# Designing a minibinder against a bacterial plasmid stabilization protein

The target is a plasmid stabilization protein from bacteria.

Target sequence: MDELTIVWTLTALKQRNQVFKYWNLRNNSNAYSKRLNLKIKEKTTLLKDFPEMGNPTEKLNLRKINLEHFSIFYKVFNYKIIIVAFWDNRQDPKTLLKFLKQN

Starting binder sequence: MDDRLDTLADLKAFLREQRRDFERAFRERAPGRLSPGEVRARLRAVGDAFDAFERLLEAEAGGDPDAPVPVPEDPFDRLQDEKWDALAAIR

Modelled complex:
């Protein structure tokens, strides 16, 4: 009630899990993906205490934090931190812009 | 739009897609590596995990398909791990 909670959209979960799937298949192991997910949880948990820590973006109320070469996009609404995208910064930035405009 | 949670109906549709994709991949790869009995047992175990997770979401929504439901991260991650463990057994 008085604490912000972390929630994910399906789109963000699909993006994150596509990264996990890529590395799981390439490495024939989920060890990297599990380590990456621990780092993601550590980073997103900070948002509970510091919801404004992310850099503003061009879209209203949308903020971004970085984790290695990934970007985590989020909004704060109705006592929730809503993770709306998980993006590999090494991908084509035009594809990211297209996705952000649609959401 | 971007500030709204997905509904129970949306989450159930997503889970059903995930289950179909898993079952297709597993049935394609498992013959010749696992016995038919082992294939059935692993499909049942993962299916039970999907059913349990869906029941968790239904309880949160009070059974209302239009209710917004937050995706609980840790149970969702455990379900993904169950799928991986089954596929890893045939690699």
């Amino acid at each position: 009630m008085d604490e912000l909670t972390i929630v994910w959209t399906l789109t963000a979960l699909k993006q994150r899990n596509q990264v996990f799937k890529y590395w799981n298949l390439r490495n024939n192991s989920n060890a990297y993906s599990k380590r990456l997910n621990l780092k993601i949880k550590e980073k997103t948990t900070l948002l509970k205490d510091f919801p404004e820590m992310g850099n503003p973006t061009e879209k209203l109320n949308l903020r971004k934090i970085n984790l290695e070469h990934f970007s985590i996009f989020y909004k704060v609404f109705n006592y929730k931190i809503i993770i709306v995208a998980f993006w590999d910064n090494r991908q084509d930035p035009k594809t990211l812009l297209k996705f952000l405009k649609q959401n | 739009m971007d500030d709204r949670l997905d509904t129970l109906a949306d989450l159930k549709a997503f889970l059903r897609e995930q289950r179909r994709d898993f079952e297709r991949a597993f049935r394609e790869r498992a013959p010749g590596r696992l016995s038919p009995g082992e294939v059935r047992a692993r499909l049942r175990a993962v299916g039970d995990a999907f059913d349990a997770f869906e029941r968790l979401l239904e309880a949160e929504a009070g059974g209302d398909p239009d209710a917004p439901v937050p995706v609980p991260e840790d149970p969702f991650d455990r379900l993904q791990d169950e799928k991986w463990d089954a596929l890893a057994a045939i690699r």

All structures and binding outcomes here are predictions, with no experimental measurements behind them.

## Helix 3 and the binder's loops

What does p.Asp77Arg do to the starting binder, whose Asp77 in helix 3 forms salt bridges with target Arg16 and Lys41 and a hydrogen bond with target Asn37?

Result: Predicted binding is reduced, so the starting sequence remains the working design, the base for further edits. No reliable bound arrangement emerges, probably because arginine brings positive charge to an already positive patch.

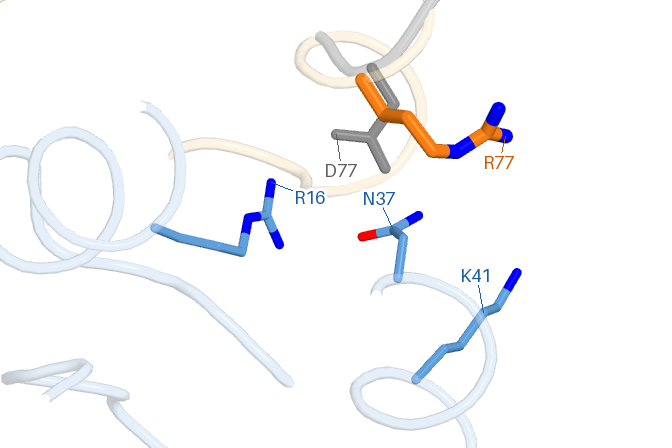
The p.Asp77Arg edit, with the old side chain gray, the new one orange, and target Arg16, Asn37 and Lys41 blue. Each close-up shows one of several predicted models, with close polar atoms joined by dashes; the description keeps to bonds found in a majority of the models.

Binder Glu73, also in helix 3, pairs with target Arg16 and rests against target Lys41. How does p.Glu73Gln fare?

Result: Predicted binding is greatly improved, and this variant becomes the working design. Gln73 lies against target Ile6 and Trp8, hydrogen-bonds to Trp8 and Thr44, and joins its backbone to that of Ile6. Binder Trp84 also trades some contacts for target Phe20 and Ser33. An amide can donate as well as accept hydrogen bonds, which may suit this strand edge.

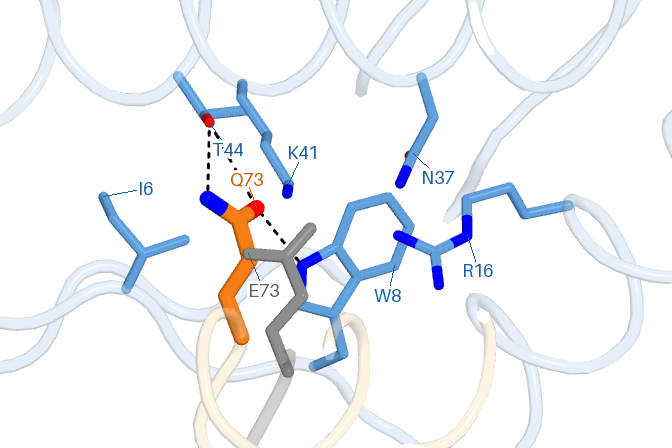
The p.Glu73Gln edit among target Ile6, Trp8, Arg16, Lys41 and Thr44.

What about p.Val71Leu, in a binder loop where valine touches target Leu13 and shares a backbone hydrogen bond with target Trp8?

Result: The calculation strongly disfavors it. Leu71 still meets Leu13, but the backbone bond disappears, the binder shifts, and its Gln73 loses target Ile6 and Thr44. The longer side chain seems to push the loop out of register.

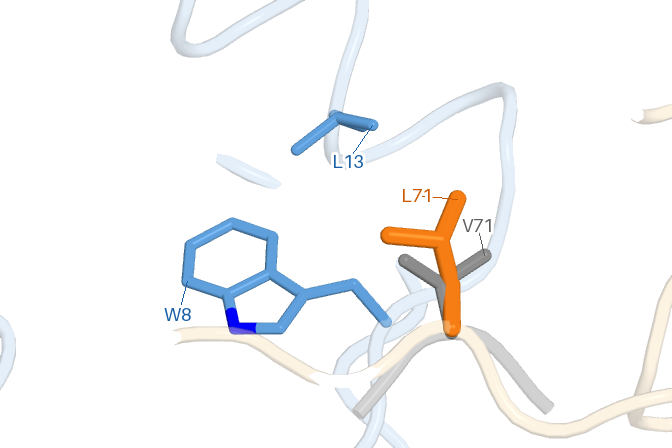
The p.Val71Leu edit beside target Trp8 and Leu13.

In the binder's N-terminal loop, Asp6 touches target Leu10 and hydrogen-bonds to its backbone. What follows from p.Asp6Val?

Result: Predicted binding is sharply reduced, and the binder cannot be placed with confidence. A branched, nonpolar side chain may fit poorly beside the target's polar backbone.

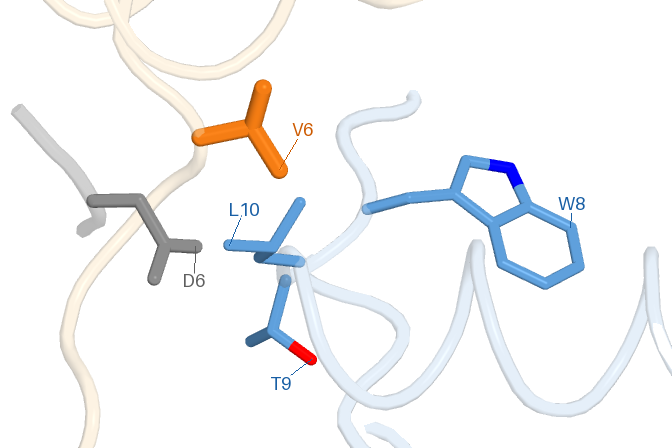
The p.Asp6Val edit near target Trp8, Thr9 and Leu10.

## The contact face of helix 3

Binder Trp84 spreads over target Phe20, Asn30, Ser33 and Lys34, with a backbone hydrogen bond to Asn30. What does p.Trp84Asn change?

Result: This variant is disfavored by the calculation. Asn84 only grazes Asn30, and binder Asp85 loses its salt bridge to Lys34. Asparagine is probably too small to cover this surface.

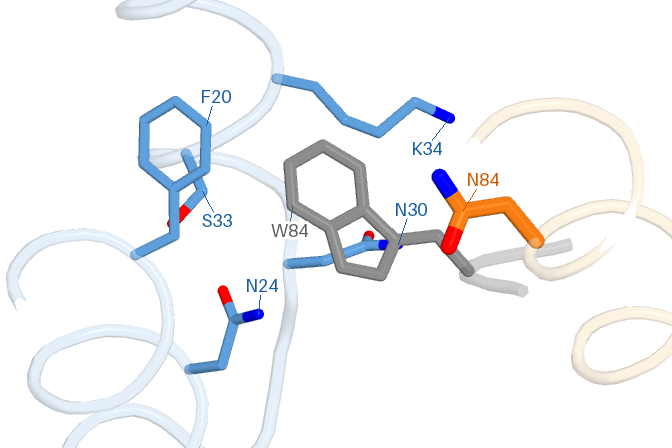
The p.Trp84Asn edit with target Phe20, Asn30, Ser33 and Lys34.

How does p.Phe76Asp fare, given that the binder's Phe76 sits against target Leu13?

Result: Predicted binding is greatly reduced, with no dependable model of the complex. Putting a charge where a ring covered a hydrophobic leucine is likely costly.

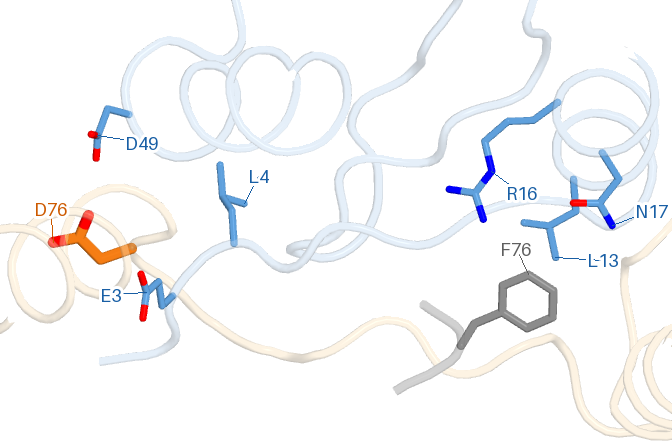
The p.Phe76Asp variant laid onto the earlier design's pose, near target Leu13, Arg16 and Asn17.

Binder Gln73 hydrogen-bonds with target Ile6, Trp8 and Thr44. What happens with p.Gln73Phe?

Result: The edit is heavily disfavored by the calculation. Phe73 leans on target Trp8 and Lys41 but makes none of those bonds, and nonpolar contact apparently cannot replace them.

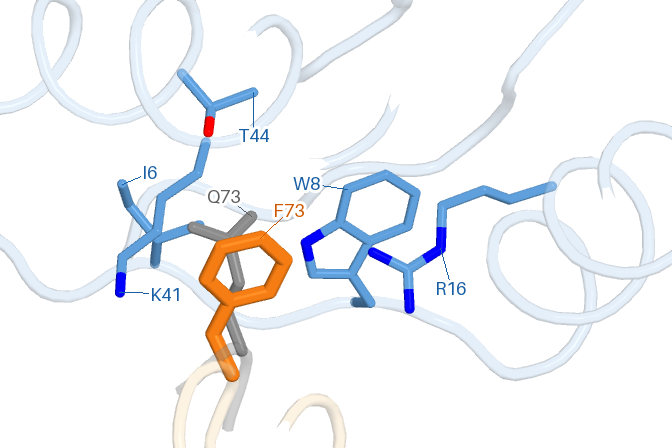
The p.Gln73Phe edit among target Ile6, Trp8, Lys41 and Thr44.

What if p.Phe76Thr replaces the binder's ring on target Leu13 with a small polar side chain?

Result: Predicted binding is much reduced. Thr76 keeps contact with Leu13 and hydrogen-bonds to target Arg16, but the binder changes position. The ring's bulk may be needed to seat helix 3.

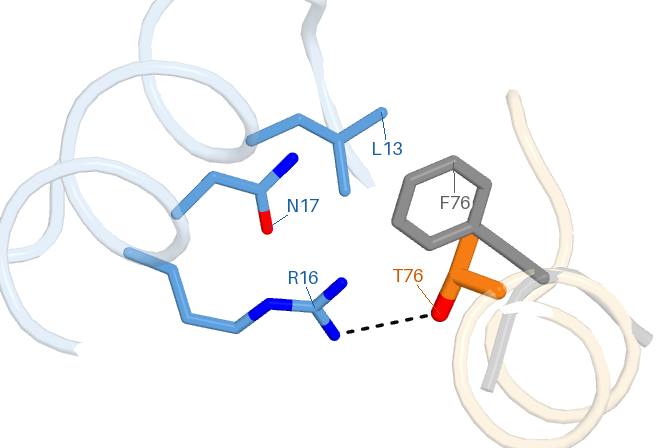
The p.Phe76Thr edit beside target Leu13, Arg16 and Asn17.

And p.Gln73Ala, which shortens the binder residue linking target Ile6, Trp8 and Thr44?

Result: The calculation strongly disfavors it. Ala73 hardly reaches Trp8, and even the backbone bond to Ile6 goes, suggesting that the glutamine side chain holds the backbone in place.

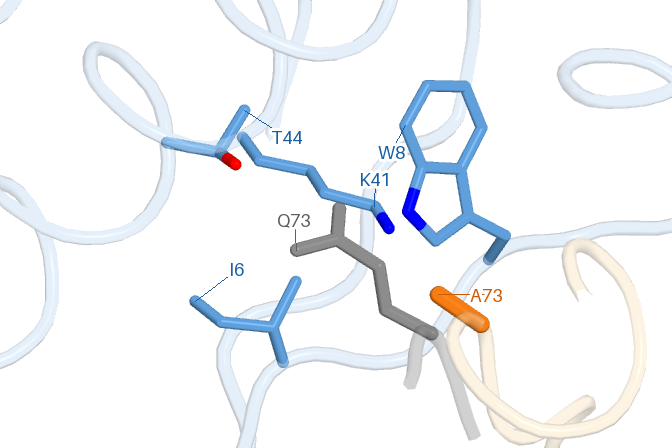
The p.Gln73Ala edit with target Ile6, Trp8 and Thr44.

## Helices 1 and 3 against the target's helices

In binder helix 1, Phe14 lies on target Leu10 and Lys14. What does p.Phe14Tyr do?

Result: Predicted binding is essentially unchanged, and the working design keeps Phe14. Tyr14 preserves those contacts and adds a hydrogen bond to target Asn17. That bond may only repay the cost of taking the hydroxyl out of water.

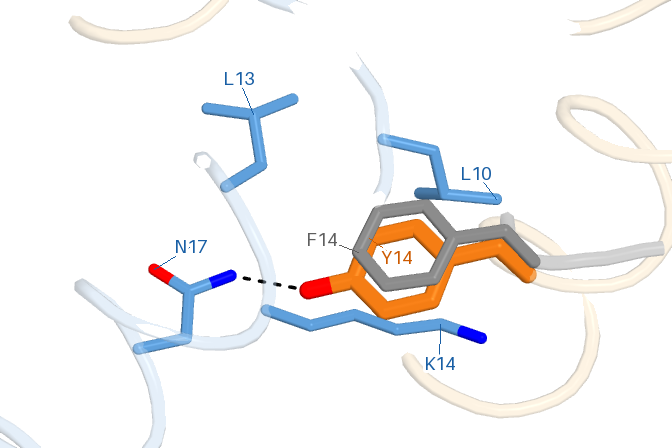
The p.Phe14Tyr edit near target Leu10, Lys14 and Asn17.

Binder Asp77 now pairs with target Arg16 and hydrogen-bonds to target Asn37. How does p.Asp77Trp compare?

Result: Predicted binding is reduced. Trp77 still bonds to Asn37 and adds contact with target Ile40 and Lys41, but this seems not to make up for the lost salt bridge.

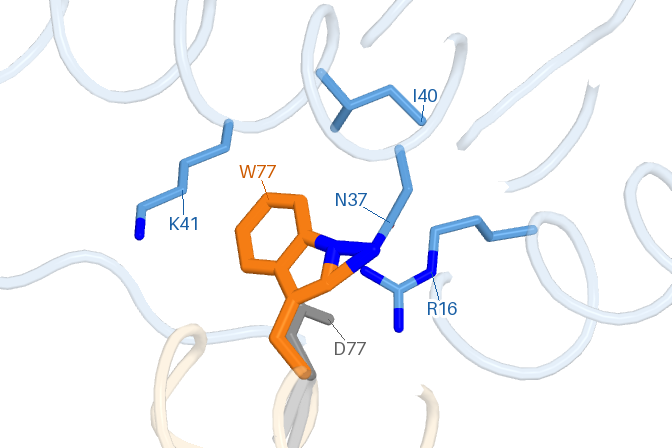
The p.Asp77Trp edit among target Arg16, Asn37, Ile40 and Lys41.

What comes of p.Phe14Ala, where the binder's ring meets target Leu10 and Lys14?

Result: This variant is strongly disfavored by the calculation. Ala14 scarcely brushes Leu10, the binder moves, and its Gln73 loses the backbone bond to target Ile6. The ring probably anchors the wider interface.

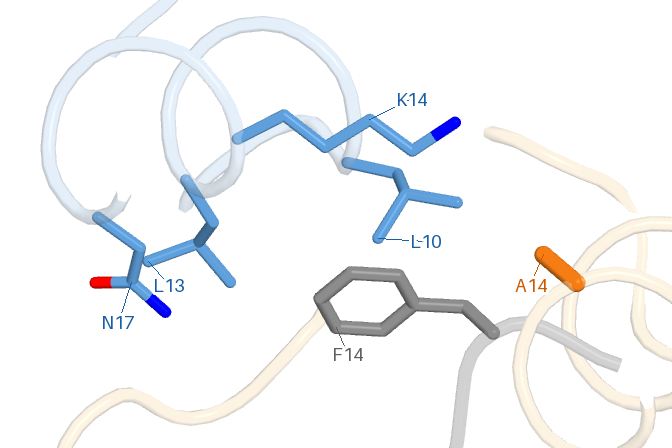
The p.Phe14Ala edit beside target Leu10, Leu13 and Lys14.

Binder Gln18, in helix 1, has only glancing contact with target Asn17. What is the effect of p.Gln18Arg?

Result: Predicted binding is reduced. Arg18 finds no lasting partner on the target, and the contacts offer no clear explanation for the drop.

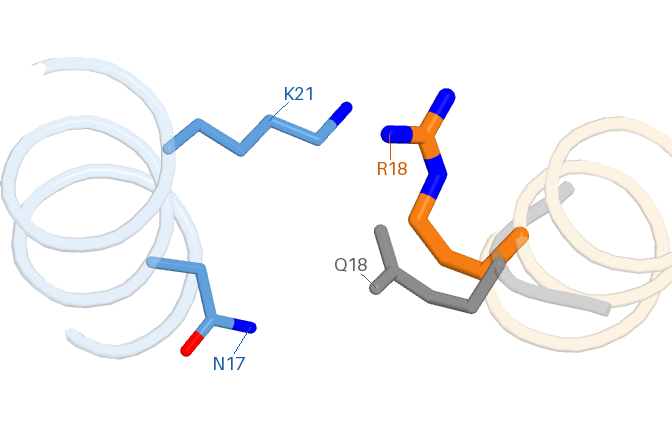
The p.Gln18Arg edit near target Asn17 and Lys21.

What about p.Asp85Arg, at the binder's helix 3 salt bridge with target Lys34?

Result: The calculation disfavors it. Arg85 makes no consistent target contact, so the likely cost is the broken charge pair.

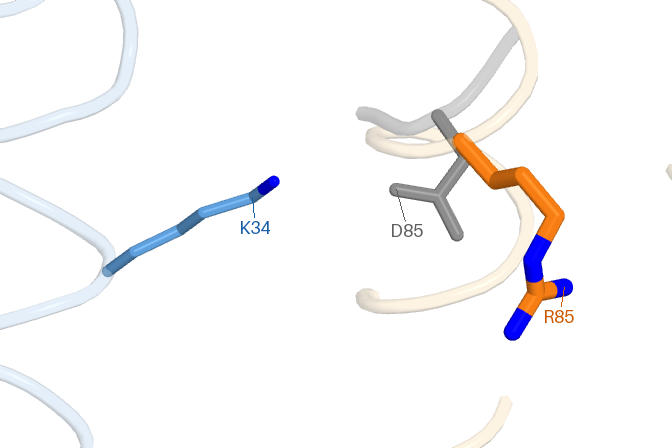
The p.Asp85Arg edit with target Lys34.

## The binder's N-terminal loop and the patch around target Leu13

Binder Asp3, in the N-terminal loop, rests against target Lys75 in a salt bridge. How does p.Asp3Arg fare?

Result: Predicted binding is about the same, and the working design retains Asp3. Arg3 leaves Lys75 and touches target Asn103 instead. This end of the binder may be flexible enough to absorb the charge reversal.

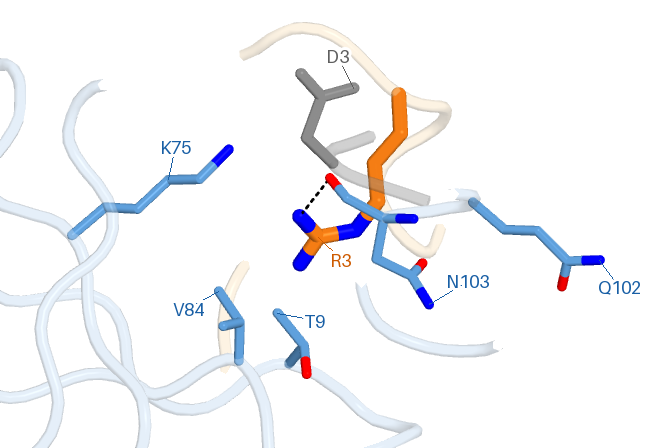
The p.Asp3Arg edit, with the old binder laid onto the new pose, near target Lys75 and Asn103.

What happens when p.Phe76Tyr adds a hydroxyl to the binder's ring on target Leu13?

Result: Predicted binding is improved, and the edit joins the working design. Tyr76 stays on Leu13 and gains a hydrogen bond to target Asn17, while binder Val71 settles against target Trp8. The benefit plausibly comes from adding a polar bond while keeping the ring.

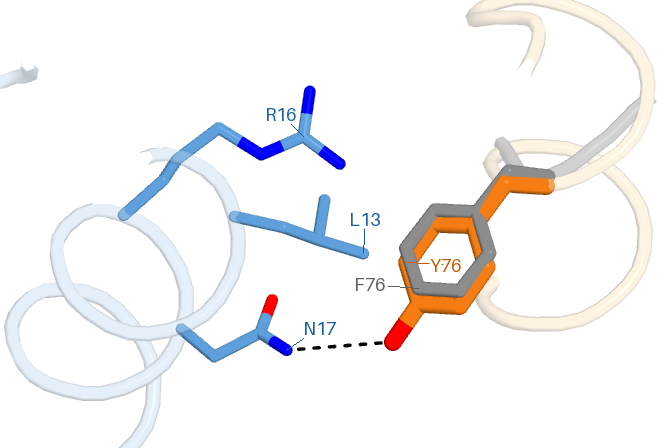
The p.Phe76Tyr edit beside target Leu13, Arg16 and Asn17.

Binder Val71 contacts target Trp8 and Leu13 and bonds to the Trp8 backbone. What does p.Val71Asn do?

Result: Predicted binding is sharply reduced. Asn71 only skims these residues, and the backbone bond is gone. Together with the leucine variant, this suggests that both shape and hydrophobicity matter here.

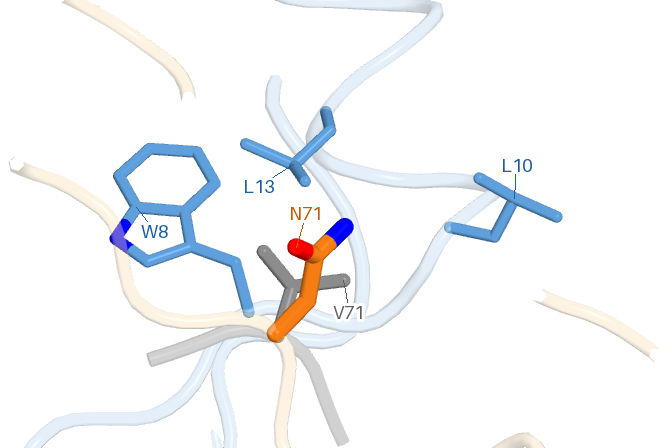
The p.Val71Asn edit with target Trp8, Leu10 and Leu13.

How does p.Asp6Ser fare, where the binder's aspartate touches target Leu10 and hydrogen-bonds to its backbone?

Result: The calculation favors it, and the working design takes it on. Ser6 touches Leu10 without the hydrogen bond. Binder Met1 gains contact with target Phe73 and Ala85, and binder Asp3 gains a salt bridge with target Lys59. Unlike valine, a small polar residue may let the loop settle more closely.

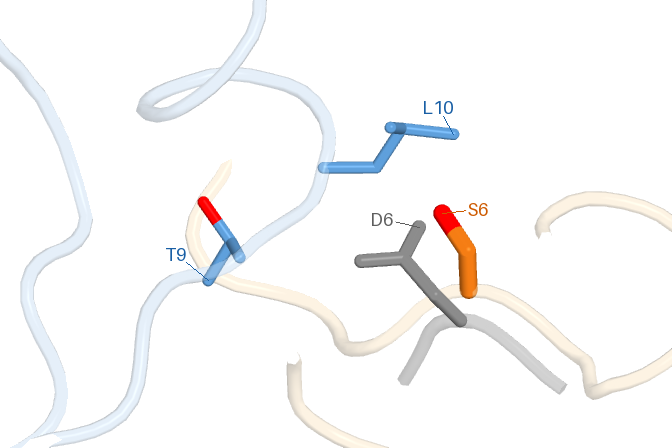
The p.Asp6Ser edit near target Thr9 and Leu10.

Binder Tyr76 covers target Leu13 and hydrogen-bonds to target Asn17. What follows from p.Tyr76Lys?

Result: Predicted binding is greatly reduced, and no trustworthy placement is found. Losing the ring probably hurts, and nearby target Arg16 may repel the lysine.

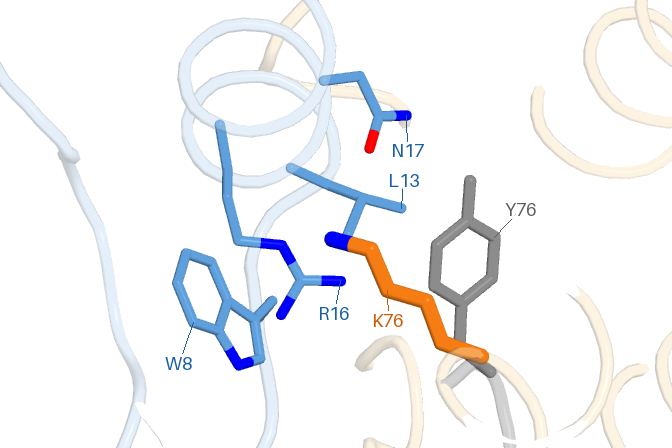
The p.Tyr76Lys variant laid onto the earlier design's pose, near target Leu13, Arg16 and Asn17.

## The whole interface

The best design overall carries p.Asp6Ser + p.Glu73Gln + p.Phe76Tyr. Its predicted binding is greatly improved over the start, and its interface is modelled with confidence.

Final binder sequence: MDDRLSTLADLKAFLREQRRDFERAFRERAPGRLSPGEVRARLRAVGDAFDAFERLLEAEAGGDPDAPVPVPQDPYDRLQDEKWDALAAIR

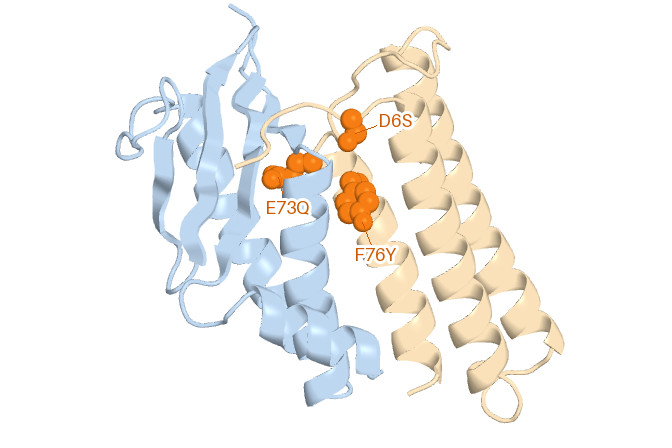
The final complex, with the target pale blue, the binder pale orange, and side chains that differ from the start as orange spheres.

What does this target want from a binder?

Along the target strand containing Ile6 and Trp8, the predictions favor backbone pairing supported by a compact, hydrophobic Val71 and a neutral, hydrogen-bonding Gln73 on the binder. Over the target's helical surface, they favor aromatic rings: phenylalanine or tyrosine at binder position 14, tyrosine at 76 and tryptophan at 84. They also favor acidic binder residues at 77 and 85, facing target Arg16 and Lys34, and a small polar serine at binder position 6.

The calculation disfavors removing those rings, putting leucine or asparagine at binder position 71, exchanging Gln73 for an acidic or nonpolar residue, and placing valine at 6. Positive side chains are disfavored at binder positions 18, 76, 77 and 85, although arginine is tolerated at 3 in the variant tried. Extra contacts alone do not assure better predicted binding, especially when they displace a salt bridge or disturb the backbone pairing.